# Mutations in a nanobody designed against a NusG family protein

The target is the transcription termination/antitermination NusG family protein from Mycoplasmopsis felis.

Target sequence: MNNFKWYMISTVRGKEKQVLESLNNRIVAENLTHDFDLNAIQDTGAFKMFLKYFLTAKENEKRLNGLDYTTSYINLYPGYIFVKMHMSDPAWFLIRNTQYVTGLVGSSGKGRNLLLLVL

Starting nanobody, numbered sequentially along the chain: QVQLQESGGGLVQAGGSLRLSCVASGRSLSDSMNVWFRQAPGKERKFVAAISDGGAFYAESVKGRFTISRDNAKNTVHLQMNSLKPEDTAVYYCHSYDDSTDEDYWGKGTQVTVSS

Here is the predicted structure of the unmutated complex.
Amino acid sequence: MNNFKWYMISTVRGKEKQVLESLNNRIVAENLTHDFDLNAIQDTGAFKMFLKYFLTAKENEKRLNGLDYTTSYINLYPGYIFVKMHMSDPAWFLIRNTQYVTGLVGSSGKGRNLLLLVL
Amino acid sequence: QVQLQESGGGLVQAGGSLRLSCVASGRSLSDSMNVWFRQAPGKERKFVAAISDGGAFYAESVKGRFTISRDNAKNTVHLQMNSLKPEDTAVYYCHSYDDSTDEDYWGKGTQVTVSS
Repeated sequence: MNNFKWYMISTVRGKEKQVLESLNNRIVAENLTHDFDLNAIQDTGAFKMFLKYFLTAKENEKRLNGLDYTTSYINLYPGYIFVKMHMSDPAWFLIRNTQYVTGLVGSSGKGRNLLLLVL
Repeated sequence: QVQLQESGGGLVQAGGSLRLSCVASGRSLSDSMNVWFRQAPGKERKFVAAISDGGAFYAESVKGRFTISRDNAKNTVHLQMNSLKPEDTAVYYCHSYDDSTDEDYWGKGTQVTVSS
């Protein structure tokens, strides 16, 4: 029975994508994929950035004229990414020790007092 | 259509208390991650507190002073804010993410002002 729950990871602002890529690589390298719901998001696995896509006026004009166009995006949660996982002690350690991670949010904290890293 | 509506903000003296509410319509909050953020003028939006089936969690700056809770029967998330400080002054936003539909929702925000 998979009891995966959502948590937030705080990061250095602007490093959210790098953290997401690093975490995806590290959970495989450290054999911790079982703690993560890799199917939580159809195309992105266990980790999610919240992005809002939009068209500039120029690109919307291209779209309306049947031309190729490019979308832009804004990160809705600068400095945060979301994860669906089972929060084991090894997974907690992996996340907290990943470069540019500054905190882990949404954990109850019971039984995890052993790592109050300086923020 | 899903809507989130915050209430309970206002003007309060330092050391005082406020209780914010975020009421959802159009979808249950019980299967969601529900987050309070705040944004002071000229600053980026910052995490305050979150609640999910994984538990409740708090930013270090509010730990021990704020309490997040969820009333599933009323489809409402609360933020009890005690021992308020002038630096808590901000617009407070409610956010909800539903992974079954991959949709997220924001409230319009409620102003909290703490005077010294």

Every structure and binding outcome here comes from computation, and none from measurement.

1. Is binding to the target preserved, improved or reduced following D53G in the binder's CDR2? Preserved, by prediction. Glycine removes a negative charge and gives the loop more freedom, but neither the starting design nor this variant can be placed reliably on the target, so we have no contacts to compare. The starting design remains our baseline, the best design so far, on which each trial is built.

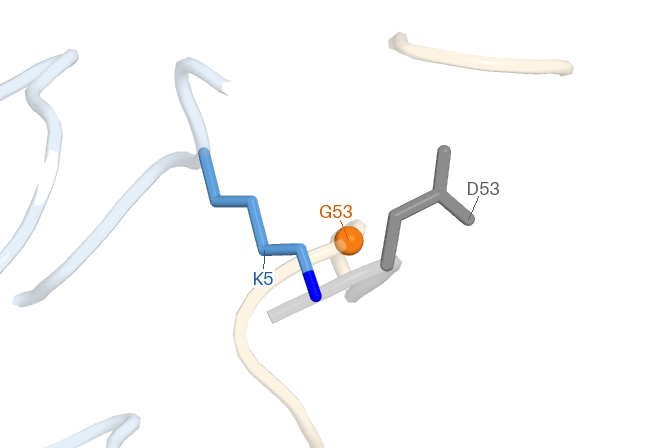
D53G beside target Lys5, with the old side chain in gray, the new residue in orange and the target in blue. Each close-up shows one of several predicted models, with close polar atoms joined by dashes; the text goes by what most predictions agree on, which may be fewer bonds.

2. What do you expect S52N and D53G, together in CDR2, to do to complex formation? They are predicted to leave it essentially unaffected. Binder Asn52 makes a hydrogen bond to the backbone of target Trp6, and binder Gly53 grazes target Lys5. These contacts bring no clear advantage over the baseline, and neither mutation is kept.

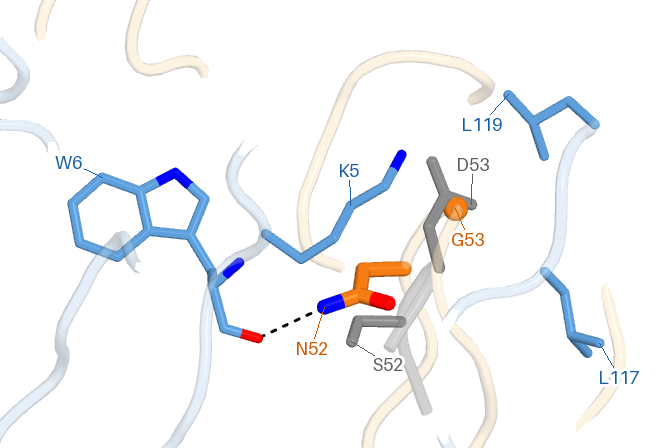
S52N and D53G with target Lys5, Trp6, Leu117 and Leu119.

3. Would you say A56V, in CDR2, makes this a better or a worse binder? Neither; in the prediction it stays comparable. Valine adds a branched, nonpolar side chain, but the binder still has no well-defined position on the target, and we cannot tell whether the extra bulk meets anything. The baseline stands.

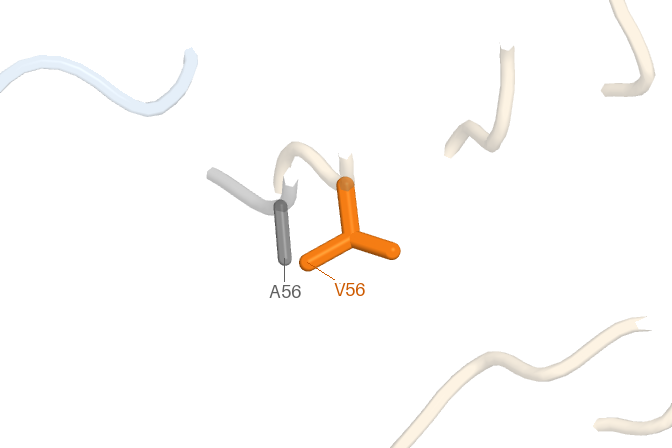
A56V, with no target residue near enough to be drawn.

4. After A56T, does the binder hold the target more or less avidly? Apparently neither; computed binding looks unchanged. Threonine has roughly the shape of valine but offers a hydroxyl, and the placement remains uncertain. With neither branched residue helping, position 56 is probably not what limits the starting design. Ala56 stays.

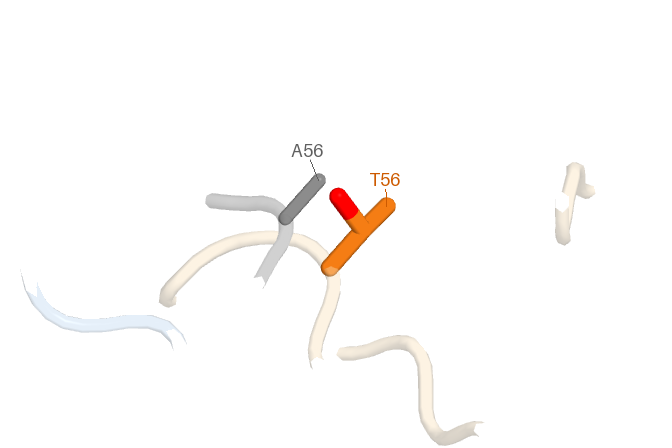
A56T, with no target residue within drawing range.

5. How would you sum up the consequence of F57L in CDR2 combined with Y97N in CDR3? Reduced binding, as modelled. The binder gives up two aromatic rings, one for an aliphatic chain and one for a small amide. That may remove useful packing surface, but without a dependable complex before or after, contacts cannot explain the decline or assign it to either mutation. Both are dropped.

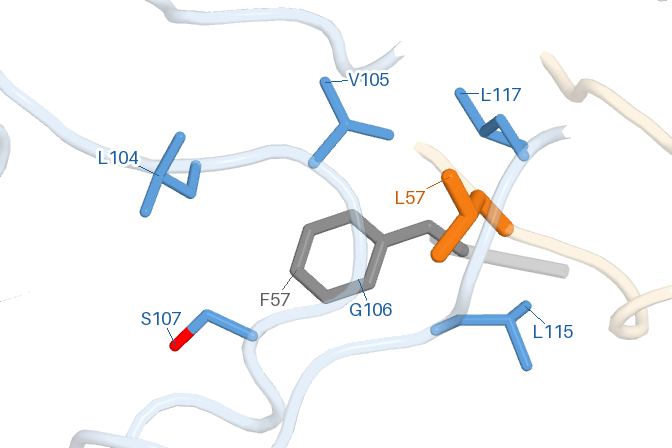
F57L near target Leu104, Val105, Gly106, Ser107, Leu115 and Leu117.

6. Is binding preserved, improved or reduced following Y97F in CDR3? Improved, the prediction says. The binder now takes up a definite position, with its Phe97 against target Trp6, Phe50 and Phe82, all aromatic residues on strands. Only a hydroxyl has been removed, so a reasonable inference is that this nonpolar patch welcomes a ring but accommodates a polar tip poorly. Y97F enters the baseline.

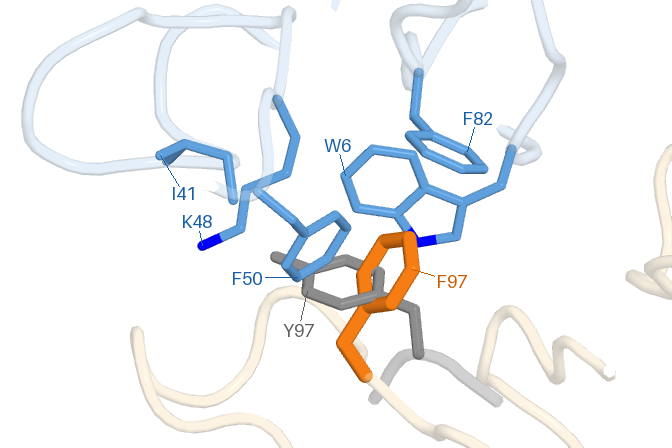
Y97F among target Trp6, Ile41, Lys48, Phe50 and Phe82.

7. What happens to complex formation with S32Q in CDR1 and D53A in CDR2? It is predicted to be strongly disfavored. In the baseline, binder Ser32 just brushes target Trp6, while binder Asp53 rests against target Lys5. The variant has no reliable placement. Glutamine may crowd its neighbors, or alanine may lack the polarity that suits the lysine's surroundings; this trial cannot separate the two. We keep neither.

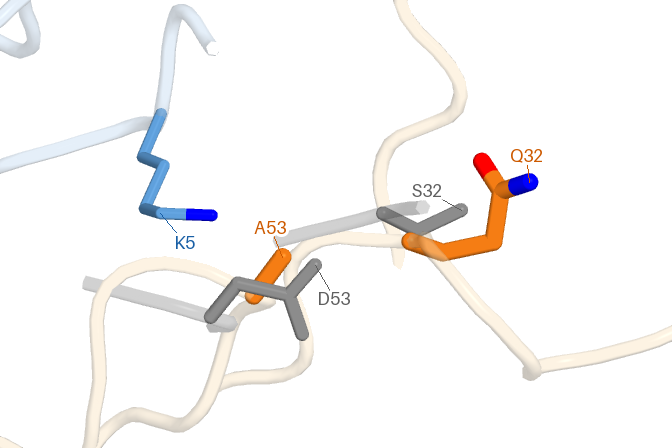
S32Q and D53A with target Lys5.

8. Do G55D in CDR2 and D99K in CDR3 make a better or a worse binder? A worse binder, by computation. Binder Gly55 lightly touches target Gly106 and Ser108 in the baseline. Binder Asp99 lies against target Ala40 and Lys84 and forms a salt bridge with that lysine, although the target's negative Asp37 is also close. With both mutations, the complex becomes uncertain. Reversing the charge plausibly turns the bridge into a repulsion, but replacing the glycine could also matter. The baseline is unchanged.

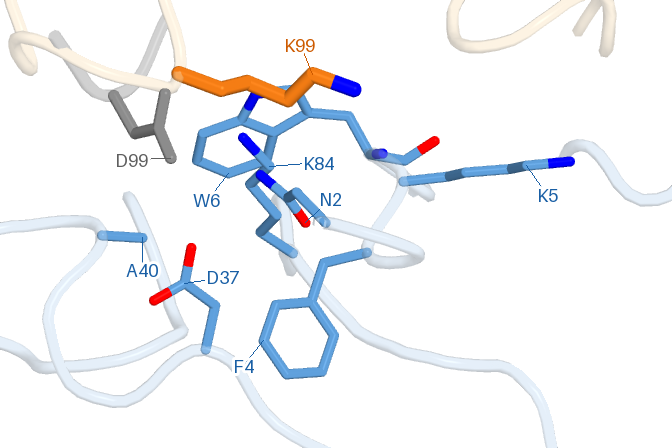
D99K, overlaid on the earlier design's pose, with target residues including Trp6, Asp37, Ala40 and Lys84.

9. After D53Y and A56S, both in CDR2, is the target bound more or less avidly? Less avidly, the model suggests. Binder Tyr53 still leans on target Lys5, and binder Ser56 skims target Val105 as well as Gly106, but the binder shifts as a whole. Its Met33 gains contact with target Met8, and its Asp99 is no longer close to target Asp37. In exchange, its Ser52 loses a hydrogen bond to the backbone of target Trp6, and its Phe57 comes off target Met8. The losses seem to outweigh the gains, whichever mutation causes them, and the pair is discarded.

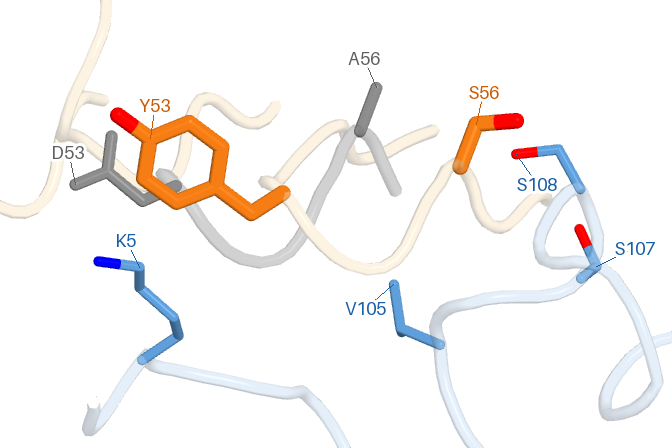
D53Y and A56S with target Lys5, Val105, Ser107 and Ser108.

10. What, in brief, does M33Q in CDR1 mean for binding? Greatly reduced binding is predicted. Binder Met33 nestles against target Trp6, Tyr7 and Phe82, whereas the glutamine variant finds no convincing position. The two side chains are similar in length, which points to polarity as the likely problem: an amide gives up water on burial and gets little back from aromatic faces. Met33 stays in the baseline.

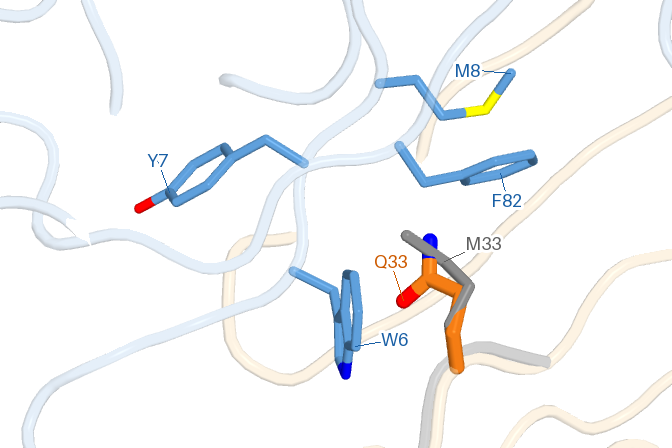
M33Q, overlaid on the earlier design's pose, with target Trp6, Tyr7, Met8 and Phe82.

11. Following D53S in CDR2, is binding preserved, improved or reduced? Preserved, as computed. Binder Ser53 sits against target Lys5 just as the aspartate does. In this baseline, then, the negative charge appears dispensable, at least when another small polar side chain takes its place. With no clear gain, the mutation is not carried forward.

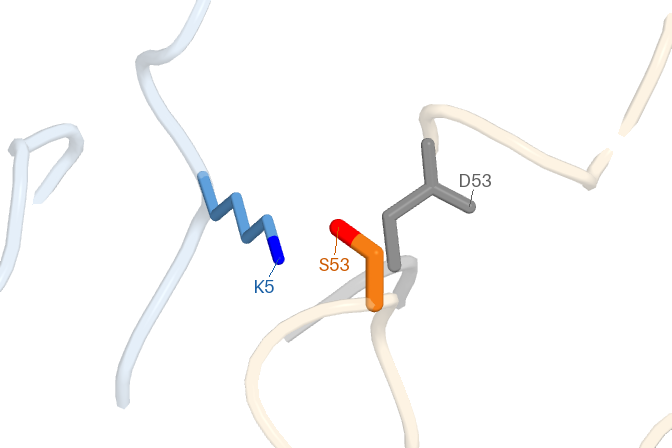
D53S next to target Lys5.

12. What would you predict for complex formation with M33W in CDR1 and F57I in CDR2? It is expected to be strongly disfavored. Binder Met33 contacts target Trp6, Tyr7 and Phe82, and binder Phe57 covers target Tyr7, Met8, Val105 and Gly106. Once both are replaced, no trustworthy arrangement emerges. The new residues are hydrophobic too, so shape is a likely cause: tryptophan may be too bulky, isoleucine may cover less than a flat ring, or both. Neither is retained.

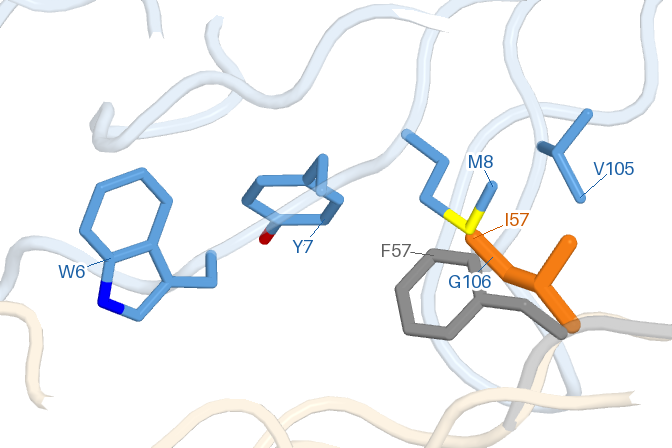
F57I, overlaid on the earlier design's pose, with target Trp6, Tyr7, Met8, Val105 and Gly106.

13. Can you judge whether M33I gives a better or a worse binder? A better one, according to the prediction. Binder Ile33 keeps target Trp6 and Phe82 while letting go of Tyr7, and its neighbors adjust. Binder Ala50 now meets target Phe82, and binder Asp53 gains a hydrogen bond to the backbone of target Trp6. Binder Phe97 trades target Trp6 and Phe82 for Ile41, and binder Asp99 is no longer near the like charge of target Asp37. A compact nonpolar side chain seems to let the surfaces settle together more favorably. M33I joins Y97F in the baseline.

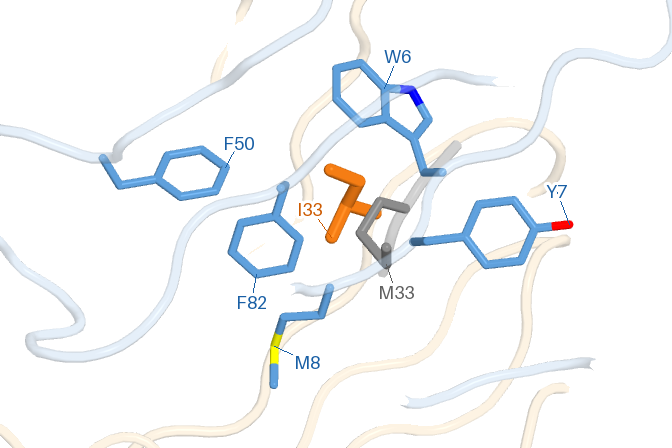
M33I with target Trp6, Tyr7, Met8, Phe50 and Phe82.

14. After D99Y in CDR3, does the binder grip more or less avidly? Far less avidly, in the model. Binder Asp99 now lies against target Trp6 and keeps its salt bridge to target Lys84. A tyrosine could in principle pack with the tryptophan, but it cannot supply the negative charge, and the variant cannot be positioned with confidence. Loss of the bridge is a plausible cause, perhaps along with the added bulk. The baseline keeps Asp99.

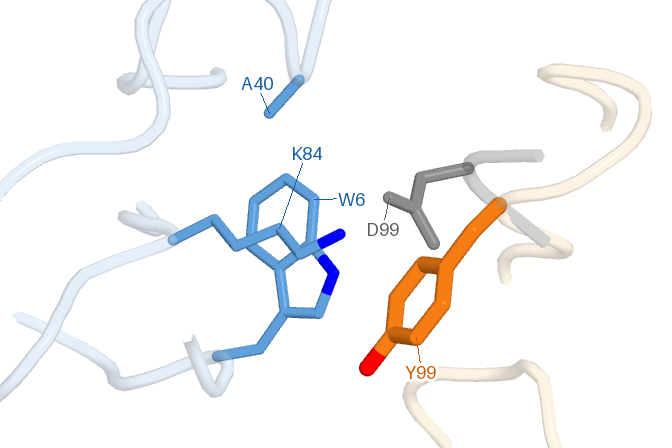
D99Y with target Trp6, Ala40 and Lys84.

15. How would you summarize the effect of D53G on the present baseline? Sharply reduced binding, by prediction. Binder Asp53 contacts target Lys5 and hydrogen-bonds to the backbone of target Trp6; with glycine, the complex is no longer well defined. Recall that the same mutation is neutral in trial 1. The likely difference is that there is now an organized interface to lose, which a missing side chain or a looser loop could upset. We leave the baseline as it is.

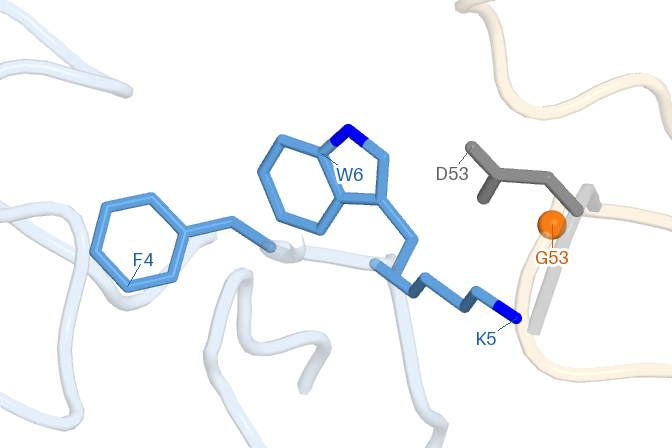
D53G with target Phe4, Lys5 and Trp6.

16. And following D53L, is binding preserved, improved or reduced? Reduced, and the predicted drop is large. Leucine resembles aspartate in its branching, but its side chain cannot hydrogen-bond, and the contacts with target Lys5 and Trp6 give way to an uncertain placement. Taken with glycine here and serine on the earlier baseline, this suggests that binder position 53 needs a small polar group, and that filling the space is not enough. Asp53 stays.

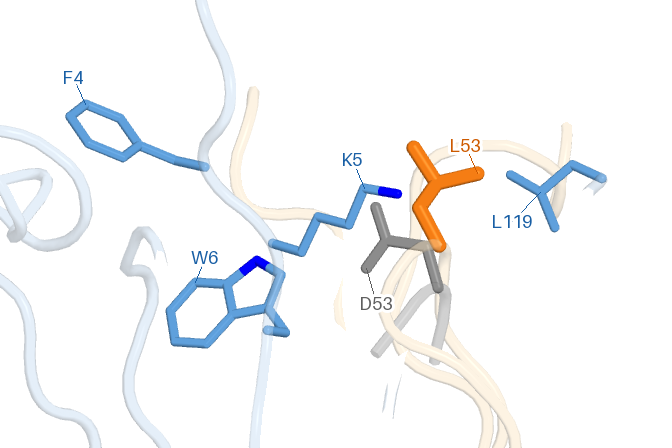
D53L with target Phe4, Lys5, Trp6 and Leu119.

17. What should F57S in CDR2 do to complex formation? It is predicted to disfavor it heavily. The ring of binder Phe57 spans target Tyr7 and Met8 on a strand, together with Val105 and Gly106. Serine is probably too small and polar to cover that surface, and the variant has no settled position. Unlike trials 5 and 12, this one changes position 57 alone, so here the loss can be assigned to it. Phe57 is kept.

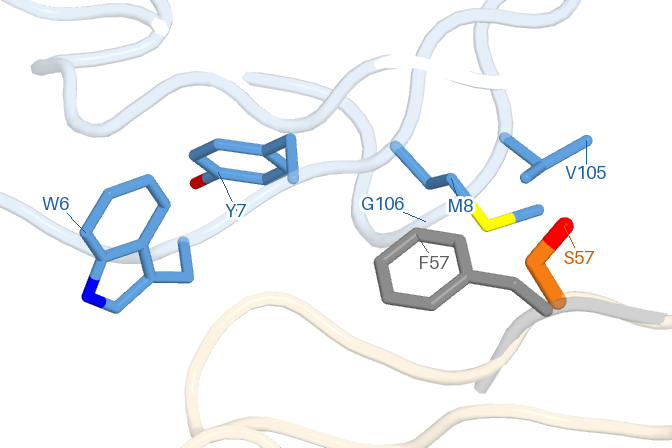
F57S, overlaid on the earlier design's pose, with target Trp6, Tyr7, Met8, Val105 and Gly106.

18. Would you call the variant with N34D in CDR1 and D99E in CDR3 a better or a worse binder? A far better binder, as predicted. Binder Glu99 retains the salt bridge to target Lys84 and the packing against target Trp6, and adds a hydrogen bond to that tryptophan and packing along the lysine, despite coming close to target Asp37. Binder Arg45 also gains contact with target Tyr77. Glutamate's longer reach is an appealing explanation. Binder residue 34 has no lasting target contact before or after, yet it could act by shaping the binder, so the credit belongs to the pair. Both are carried forward.

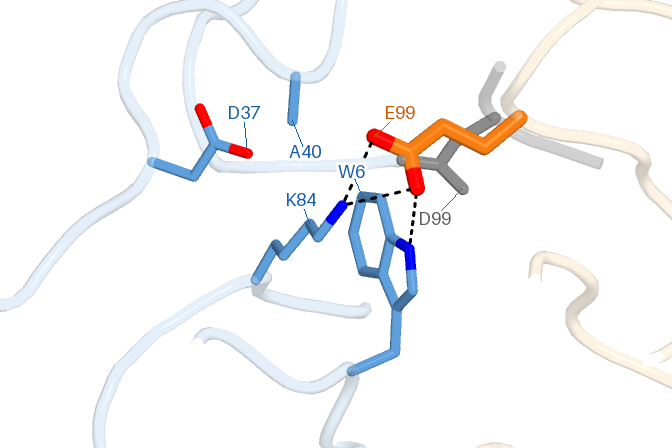
D99E with target Trp6, Asp37, Ala40 and Lys84.

The best design overall carries M33I, N34D, Y97F and D99E. It has a confidently modelled interface and is predicted to bind far better than the starting nanobody.

Final sequence: QVQLQESGGGLVQAGGSLRLSCVASGRSLSDSIDVWFRQAPGKERKFVAAISDGGAFYAESVKGRFTISRDNAKNTVHLQMNSLKPEDTAVYYCHSFDESTDEDYWGKGTQVTVSS

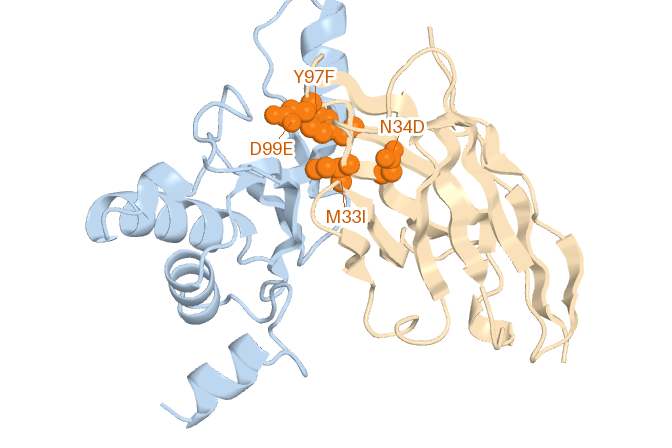
The whole final complex, with the target in pale blue, the binder in pale orange and the side chains that differ from the start as orange spheres.

So what does this target want from a binder? The predictions favor well-fitted nonpolar side chains over its strands. Binder Ile33 meets target Trp6, Phe50 and Phe82; binder Phe97 meets target Ile41, Lys48 and Phe50; and binder Phe57 covers target Tyr7, Met8 and the loop residue Val105.

Around that core, they favor specific polar partners. A small polar residue suits binder position 53, where aspartate joins binder Ser52 and Gly54 in hydrogen bonding to the backbone of target Trp6. An acid suits binder position 99, facing target Lys84, and the best version tried is glutamate accompanied by Asp34. Binder Val35, Phe37, Arg45, Phe47, His95 and Trp106 also gather around the target loop bearing Leu76 and Tyr77, though no trial tests those positions.

The predictions argue against glutamine at binder position 33, serine at 57, a hydroxyl on the ring at 97, tyrosine in place of the acid at 99, and glycine or leucine at 53 once the interface has formed. Tryptophan at 33, aliphatic residues at 57 and lysine at 99 also look unpromising, although each appears only alongside another mutation.